# Side-chain variants of a minibinder against 2-isopropylmalate synthase

The target was 2-isopropylmalate synthase from Cyanophyceae, an enzyme of leucine biosynthesis. The sequence used may represent a single domain.

Target sequence: MQATSLKSKVIIFDTTLRDSELMAGVKFDTQQKMQLAQMLAALGVDVIEAGYPGFFRKDYDALYMISKQIKETIICGLASSKPDEIVDVALAIKPALRGRIHIYTPFKHQKESGALATDLEVIQESIKLARTYRDDIEWSAFDALNLEADNLCRVVETAIKSGATTINIPDTFGEASPETFVKQLDRLIQRVPNIDQATISVHCHNDRGLAIANSIAALNVGVRQIECTINGLGARKGNADLVAVVQSIAEHSQFYTDIDATGLPDASTLVHQMTGIKLA

Starting binder, 68 residues: GRIQSPEELSDFMEDLNQRFLKLYAKPGVTLEQLRNAHLDLLRERGLSEDSPQLEEVFKDMVEYVLMF

Here is the predicted structure of the unmutated complex.
């Protein structure tokens, strides 16, 4: 139905295969990662982040195998801004028909003179390197909500200018409320001149029980990607739960996802069976 | 003393990660506790405590665990 194109698609980015392993007791072997990746693809997840291959060798092998087998879904790997890590992602996802390189940059400029210029150079060089391998580049600003607002705008503008196609704004420590998160996102989006050249993503942690609420609220100011995990698995109190995010989006007539809602209970059950962990 | 193969480094990093995650699961983990876990692993494996390579691994692991 073309009339449904009046709704805005929300990209569902799953990081169960990578970020969930930051929860003590959660570790997936290669066969489990492959089984989960096949389930996520069948569910209609838009992006599967399946590892951090430059840091964990087992993630390289898992990413490579998943990239060979799954052609319909974007396969994503995480790198820091170190060139060797970016190359490792590029190599691990080389078999993928659709691949994304996801780069994060920790900032050193906060208290040191000249540190912003150094951070901008690192951002530019890392993204330009990744662009030599893939057209689909996600960049994340570590602890973005605690950066001075002008500096956040500068690093985001530079990332987009350098070739990032998705800008991810995390609530790294899970401290945001829907009101404050929306205000900060709106300010960023209104002030960055080239913002319309990128998809804006959020990655909300659940330390205050607000990860889902914050993720949904962000849609009101132009965010169109939400990063989540099955059952909300992740460090501390976890991430936004994919099932709850998708269910909440379905209650908003303005938005849609490509997720097959009939598969959501089985996805939650499979992850619970593999980990023994339920989150409330 | 020192890591002799890529496979040994990978095994060291996985073990260090698991030790960090057990500490991080509890509230109030400190950098000193993470440092002590790193030192314990070095000693258990007979590895040098002043290796620049393994110091970089420690710093990178702290960064990753705290960021995500």
């Amino acid at each position: 139905m073309q009339a449904t194109s009046l709704k805005s698609k929300v990209i569902i980015f799953d990081t169960t295969l990578r970020d969930s392993e930051l929860m003590a007791g959660v570790k997936f072997d290669t066969q489990q990662k492959m089984q989960l990746a096949q389930m996520l693809a069948a569910l209609g997840v838009d992006v599967i982040e399946a590892g951090y291959p430059g840091f964990f060798r087992k993630d390289y092998d898992a990413l490579y195998m998943i990239s060979k087998q799954i052609k319909e879904t974007i396969i994503c790997g995480l790198a820091s801004s170190k060139p060797d890590e970016i190359v490792d992602v590029a190599l691990a996802i080389k078999p993928a028909l659709r691949g994304r390189i996801h780069i994060y940059t920790p900032f050193k400029h906060q208290k040191e003179s000249g540190a912003l210029a150094t951070d901008l150079e690192v951002i530019q060089e890392s993204i330009k390197l990744a662009r030599t391998y893939r057209d689909d580049i996600e960049w994340s600003a570590f602890d973005a909500l605690n950066l001075e607002a002008d500096n956040l705008c500068r690093v985001v503008e530079t990332a987009i200018k350098s070739g990032a196609t998705t800008i991810n704004i995390p609530d790294t420590f899970g401290e945001a409320s829907p009101e404050t998160f929306v205000k900060q996102l709106d300010r960023l989006i209104q002030r960055v001149p080239n913002i319309d050249q990128a998809t804006i993503s959020v990655h909300c942690h659940n330390d205050r029980g607000l990860a889902i609420a914050n993720s949904i609220a962000a849609l009101n100011v132009g965010v169109r990607q939400i990063e989540c995990t099955i059952n909300g698995l992740g460090a501390r109190k976890g991430n936004a739960d994919l099932v709850a995010v998708v269910q909440s989006i379905a209650e908003h007539s303005q938005f849609y996802t490509d997720i097959d809602a009939t598969g959501l209970p089985d996805a939650s059950t499979l992850v619970h069976q593999m980990t023994g962990i339920k989150l409330a | 003393g020192r890591i002799q193969s890529p496979e040994e480094l990978s095994d060291f990093m996985e073990d260090l990660n698991q030790r960090f995650l057990k500490l991080y699961a509890k509230p109030g983990v400190t950098l000193e506790q993470l440092r002590n876990a790193h030192l314990d692993l070095l000693r258990e494996r007979g590895l040098s405590e002043d290796s620049p390579q393994l110091e970089e691994v420690f710093k990178d692991m702290v960064e990753y665990v705290l960021m995500f």

The site combined nonpolar and aromatic side chains (target L22, Y52, F55, F56, L78 and Y104) with basic ones (target R18, K27, K82 and R236). The binder met it through helix 1, helix 3 and its C-terminal residue. All structures and effects on binding were computational predictions, not measurements.

Each candidate was made from, and compared with, the best design so far, called the parent. Residues belong to the binder unless marked as the target's.

## 1. E to D at position 14

With E to D at position 14, predicted binding was on par with the parent, which was retained. On helix 1, E14 had formed a salt bridge with target K27 and rested against target K58. The shorter aspartate paired with both lysines, suggesting that either acid suited this basic patch.

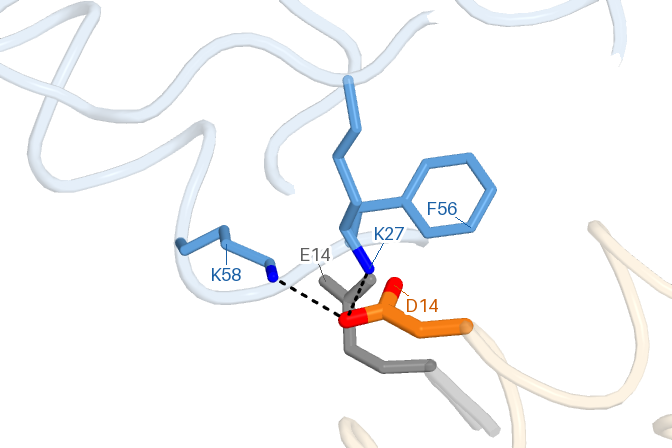
E to D at position 14 near target K27, F56 and K58, with the old side chain gray, the new one orange and target residues blue. Here and below, any dashes link polar atoms that lie close in one sampled model; the text follows the consensus of the predictions, so the two can differ.

## 2. E to D at position 63, V to F at position 65

Owing to E to D at position 63 and V to F at position 65, the modelled complex strengthened. Both positions lay on helix 3. Either acid at 63 touched target P106, while F65 settled against target L22, which valine had only grazed. Y64 gained target L78 and Y104 but left target F55, F68 left target L22, and D60 came near the like-charged target E85. Better nonpolar packing may have outweighed that repulsion, although neither change was tested alone. This candidate became the parent.

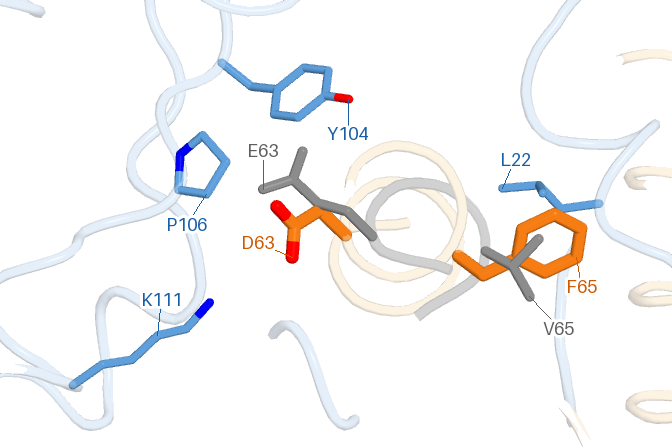
E to D at position 63 and V to F at position 65, with target L22, Y104, P106 and K111.

## 3. E to Y at position 7, F to I at position 68

The binder was altered by E to Y at position 7 and F to I at position 68, and its predicted grip loosened greatly. On helix 1, E7 had formed a salt bridge with target R57, whereas tyrosine found no lasting partner. The terminal F68 had lain against target R18, L78, H102 and Y104, its backbone hydrogen-bonded to target H205. Isoleucine met target L22 and A235 instead, and M67 lost target S140. Losing the charge pair, the ring or both could explain the result. Neither change was kept.

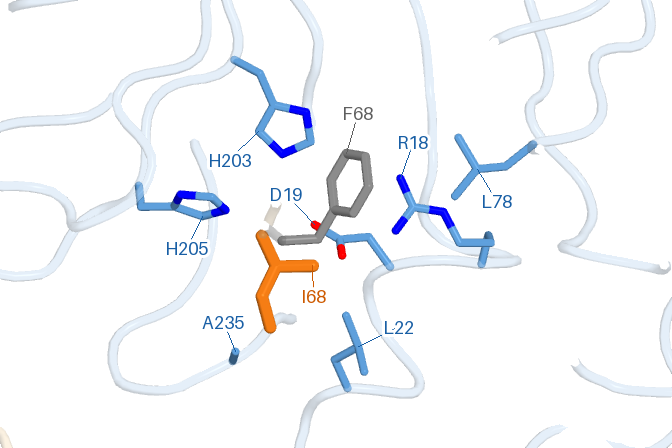
F to I at position 68, with target residues including R18, L22, L78, H205 and A235.

## 4. L to A at position 21, M to L at position 61

Carrying L to A at position 21 and M to L at position 61, the binder was expected to attach more firmly. L21 had leaned on target L22, while alanine sat against target M23 and A24. N17 and Q18 gained hydrogen bonds to the backbone of target E21 and G25, respectively, and Y24 met target R236. On helix 3, leucine preserved methionine's contact with target F55. The smaller residue at 21 may have let helix 1 fit the target loop better, but its contribution was not isolated. Both changes were carried forward.

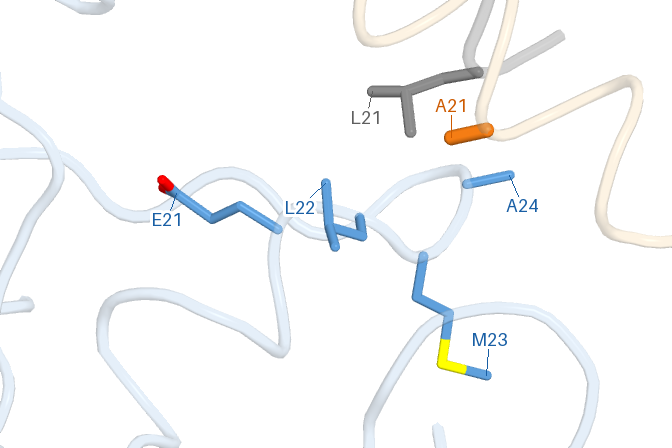
L to A at position 21, with target E21, L22, M23 and A24.

## 5. N to L at position 17, A to G at position 21

Put simply, N to L at position 17 with A to G at position 21 made the modelled binder stick far less tightly. Leucine could not reproduce asparagine's hydrogen bond to target E21 and also left target F56. Glycine, which tends to destabilize helices, lacked the methyl group that had met target M23 and A24. The binder shifted: M13, Q18 and Y24 lost contacts, while V29 reached target R236 and L41 reached target F55 and F56. Either change might have unseated helix 1, and the parent was retained.

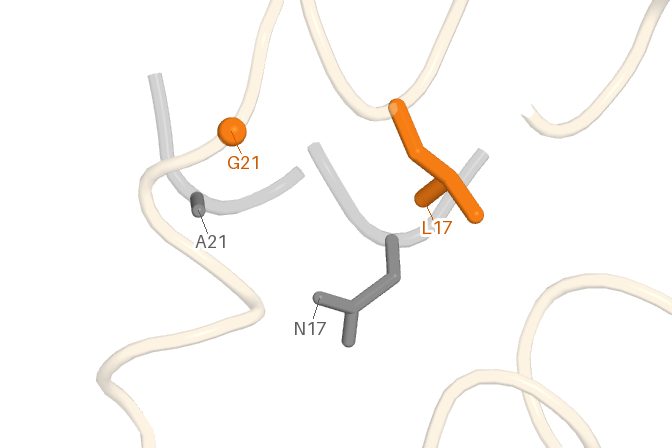
N to L at position 17 and A to G at position 21, with the old binder laid onto the new pose.

## 6. M to F at position 13, Y to L at position 64

Two changes were made, M to F at position 13 and Y to L at position 64, and predicted binding declined. On helix 1, F13 kept target F55 and added target F56. L64 still touched target L22, Y52 and F56, but gave up target L78 and Y104 and the hydrogen bond to target R18. Those losses plausibly outweighed the gains, which included F65 contacts with target A235 and R236. Both changes were discarded.

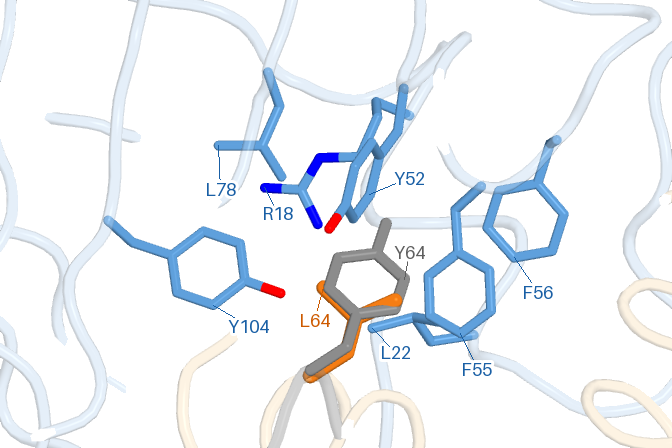
Y to L at position 64, with target R18, L22, Y52, F55, F56, L78 and Y104.

## 7. A to V at position 21, Y to F at position 64

With A to V at position 21 and Y to F at position 64, predicted binding was looser than in the parent, which was retained. F64 preserved tyrosine's packing but had no hydroxyl to bond with target R18. The branched V21 touched target L22 in place of target M23, and N17 and Q18 lost their hydrogen bonds to the target backbone. The missing hydroxyl, the added bulk at 21 or both may have been responsible.

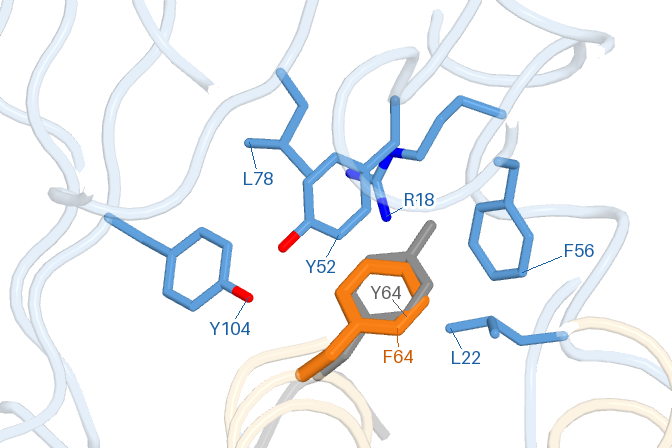
Y to F at position 64, with target R18, L22, Y52, F56, L78 and Y104.

## 8. D to V at position 63, Y to E at position 64

Owing to D to V at position 63 and Y to E at position 64, the computed complex weakened sharply. V63 added target Y104 and F142 to its contact with target P106, and F65 gained target A235 and R236. E64 formed a salt bridge with target R18 but lost target F56, L78 and Y104. A charge pair was probably a poor substitute for a ring in these largely nonpolar surroundings. The parent was retained.

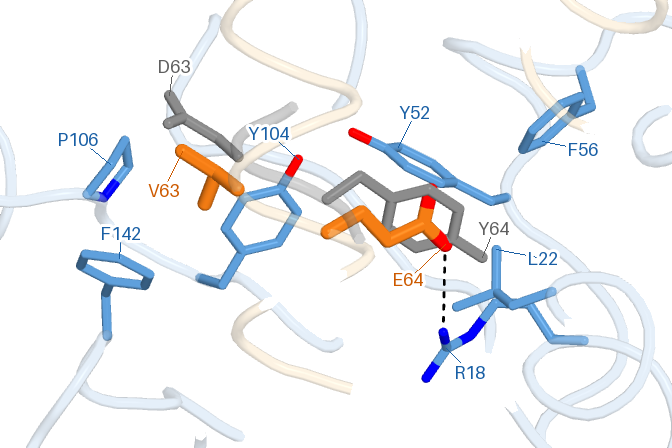
Y to E at position 64 and D to V at position 63, with target residues including R18, Y52, Y104, P106 and F142.

## 9. Y to G at position 64

The binder was altered by Y to G at position 64, and its predicted grip loosened greatly. Tyrosine had bonded to target R18 and filled the space among target L22, Y52, F56, L78 and Y104. Glycine merely brushed target L22, and M67 lost target A141. This lone change showed the importance of Y64, probably through its contacts, although glycine may also have weakened helix 3. It was not kept.

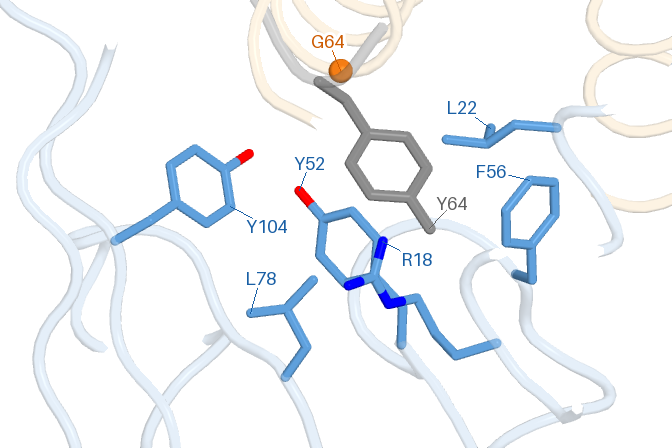
Y to G at position 64, with target R18, L22, Y52, F56, L78 and Y104.

## 10. K to V at position 22

Carrying K to V at position 22, the binder was expected to attach about as firmly as before. Both side chains only skimmed target A24, so this helix 1 position appeared too peripheral for the lost charge to matter. The parent was retained.

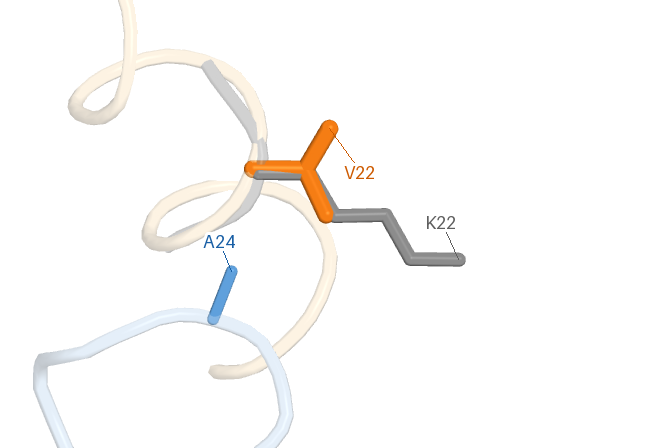
K to V at position 22, with target A24.

## 11. E to D at position 56

E to D at position 56 left the modelled binder sticking much as before. On helix 3, E56 had formed a salt bridge with target K82, while the shorter aspartate made no stable contact. That bridge apparently contributed little, as is common where water competes for charged groups. The parent kept E56.

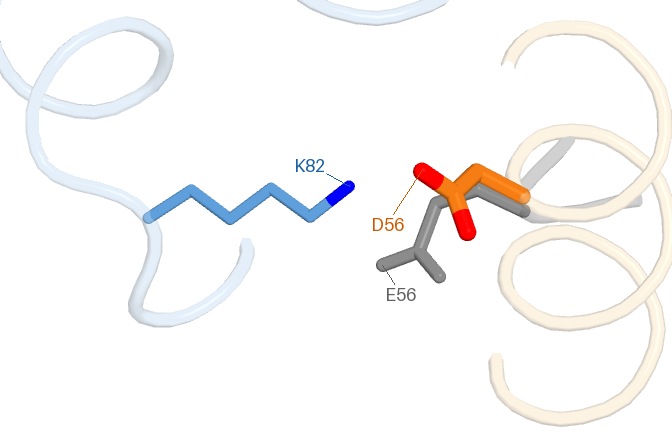
E to D at position 56, with target K82.

## 12. F to W at position 65

The change F to W at position 65 brought no clear difference in predicted binding. The larger ring kept target L22 and added target A235, and the M67 backbone bonded to target T172. Meanwhile, A21 lost target M23, and N17 and Q18 lost their hydrogen bonds. Gains and losses may have cancelled, or each may have been minor. The parent kept F65.

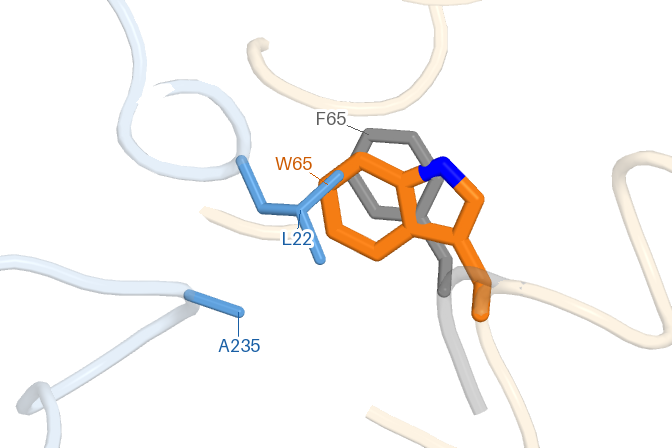
F to W at position 65, with target L22 and A235.

## 13. L to G at position 61

With L to G at position 61, predicted binding was looser than in the parent, which was retained. Leucine had rested on target F55, which glycine scarcely reached. Lost nonpolar contact and a more flexible helix 3 were both plausible causes.

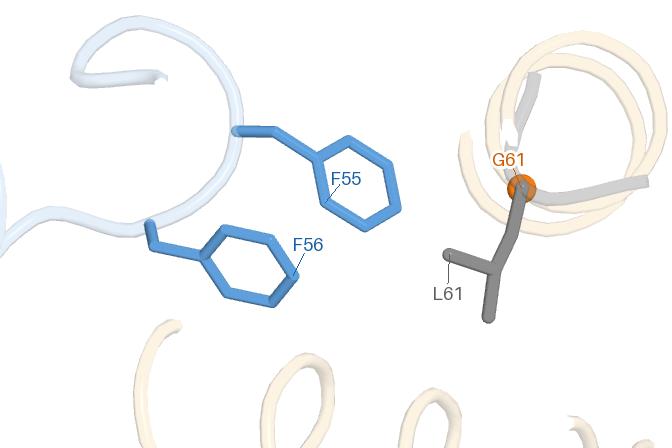
L to G at position 61, with target F55 and F56.

## 14. M to I at position 13

Owing to M to I at position 13, the modelled complex strengthened. Methionine had touched target F55, whereas isoleucine engaged both target F55 and F56, probably covering the aromatic pair better with a less flexible side chain. F13 had reached the same pair in candidate 6, where the loss of Y64 may have masked any benefit. I13 was kept.

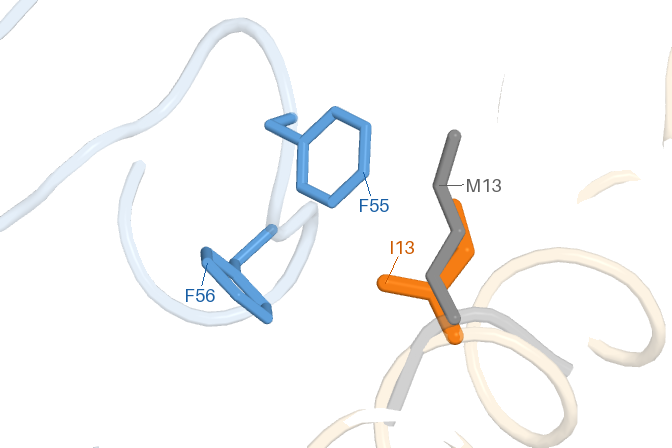
M to I at position 13, with target F55 and F56.

## Final design and target preferences

Candidate 14 was the best overall, with predicted binding far better than at the start. It carried I13, A21, L61, D63 and F65.

Final sequence: GRIQSPEELSDFIEDLNQRFAKLYAKPGVTLEQLRNAHLDLLRERGLSEDSPQLEEVFKDLVDYFLMF

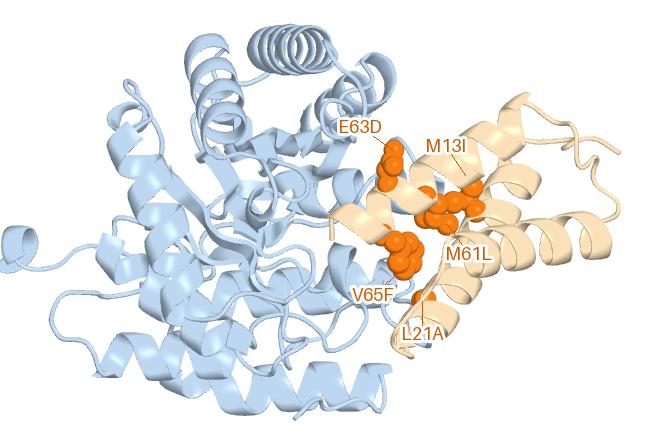
The final complex, with the target pale blue, the binder pale orange and side chains that differ from the start as orange spheres.

The predictions favored tyrosine at 64, offering a ring to the nonpolar pocket and a hydroxyl to target R18. They also favored nonpolar cover for target F55 and F56, with isoleucine at 13 meeting both and leucine at 61 meeting the former. Paired changes gave less direct support for alanine at 21, asparagine at 17, an aromatic residue at 65, glutamate at 7 and phenylalanine at 68.

Aspartate at 14 or 56 and valine at 22 were tolerated without predicted benefit. The predictions argued against glycine at 61 or 64, and possibly at 21, and against trading the Y64 ring for an aliphatic or charged side chain.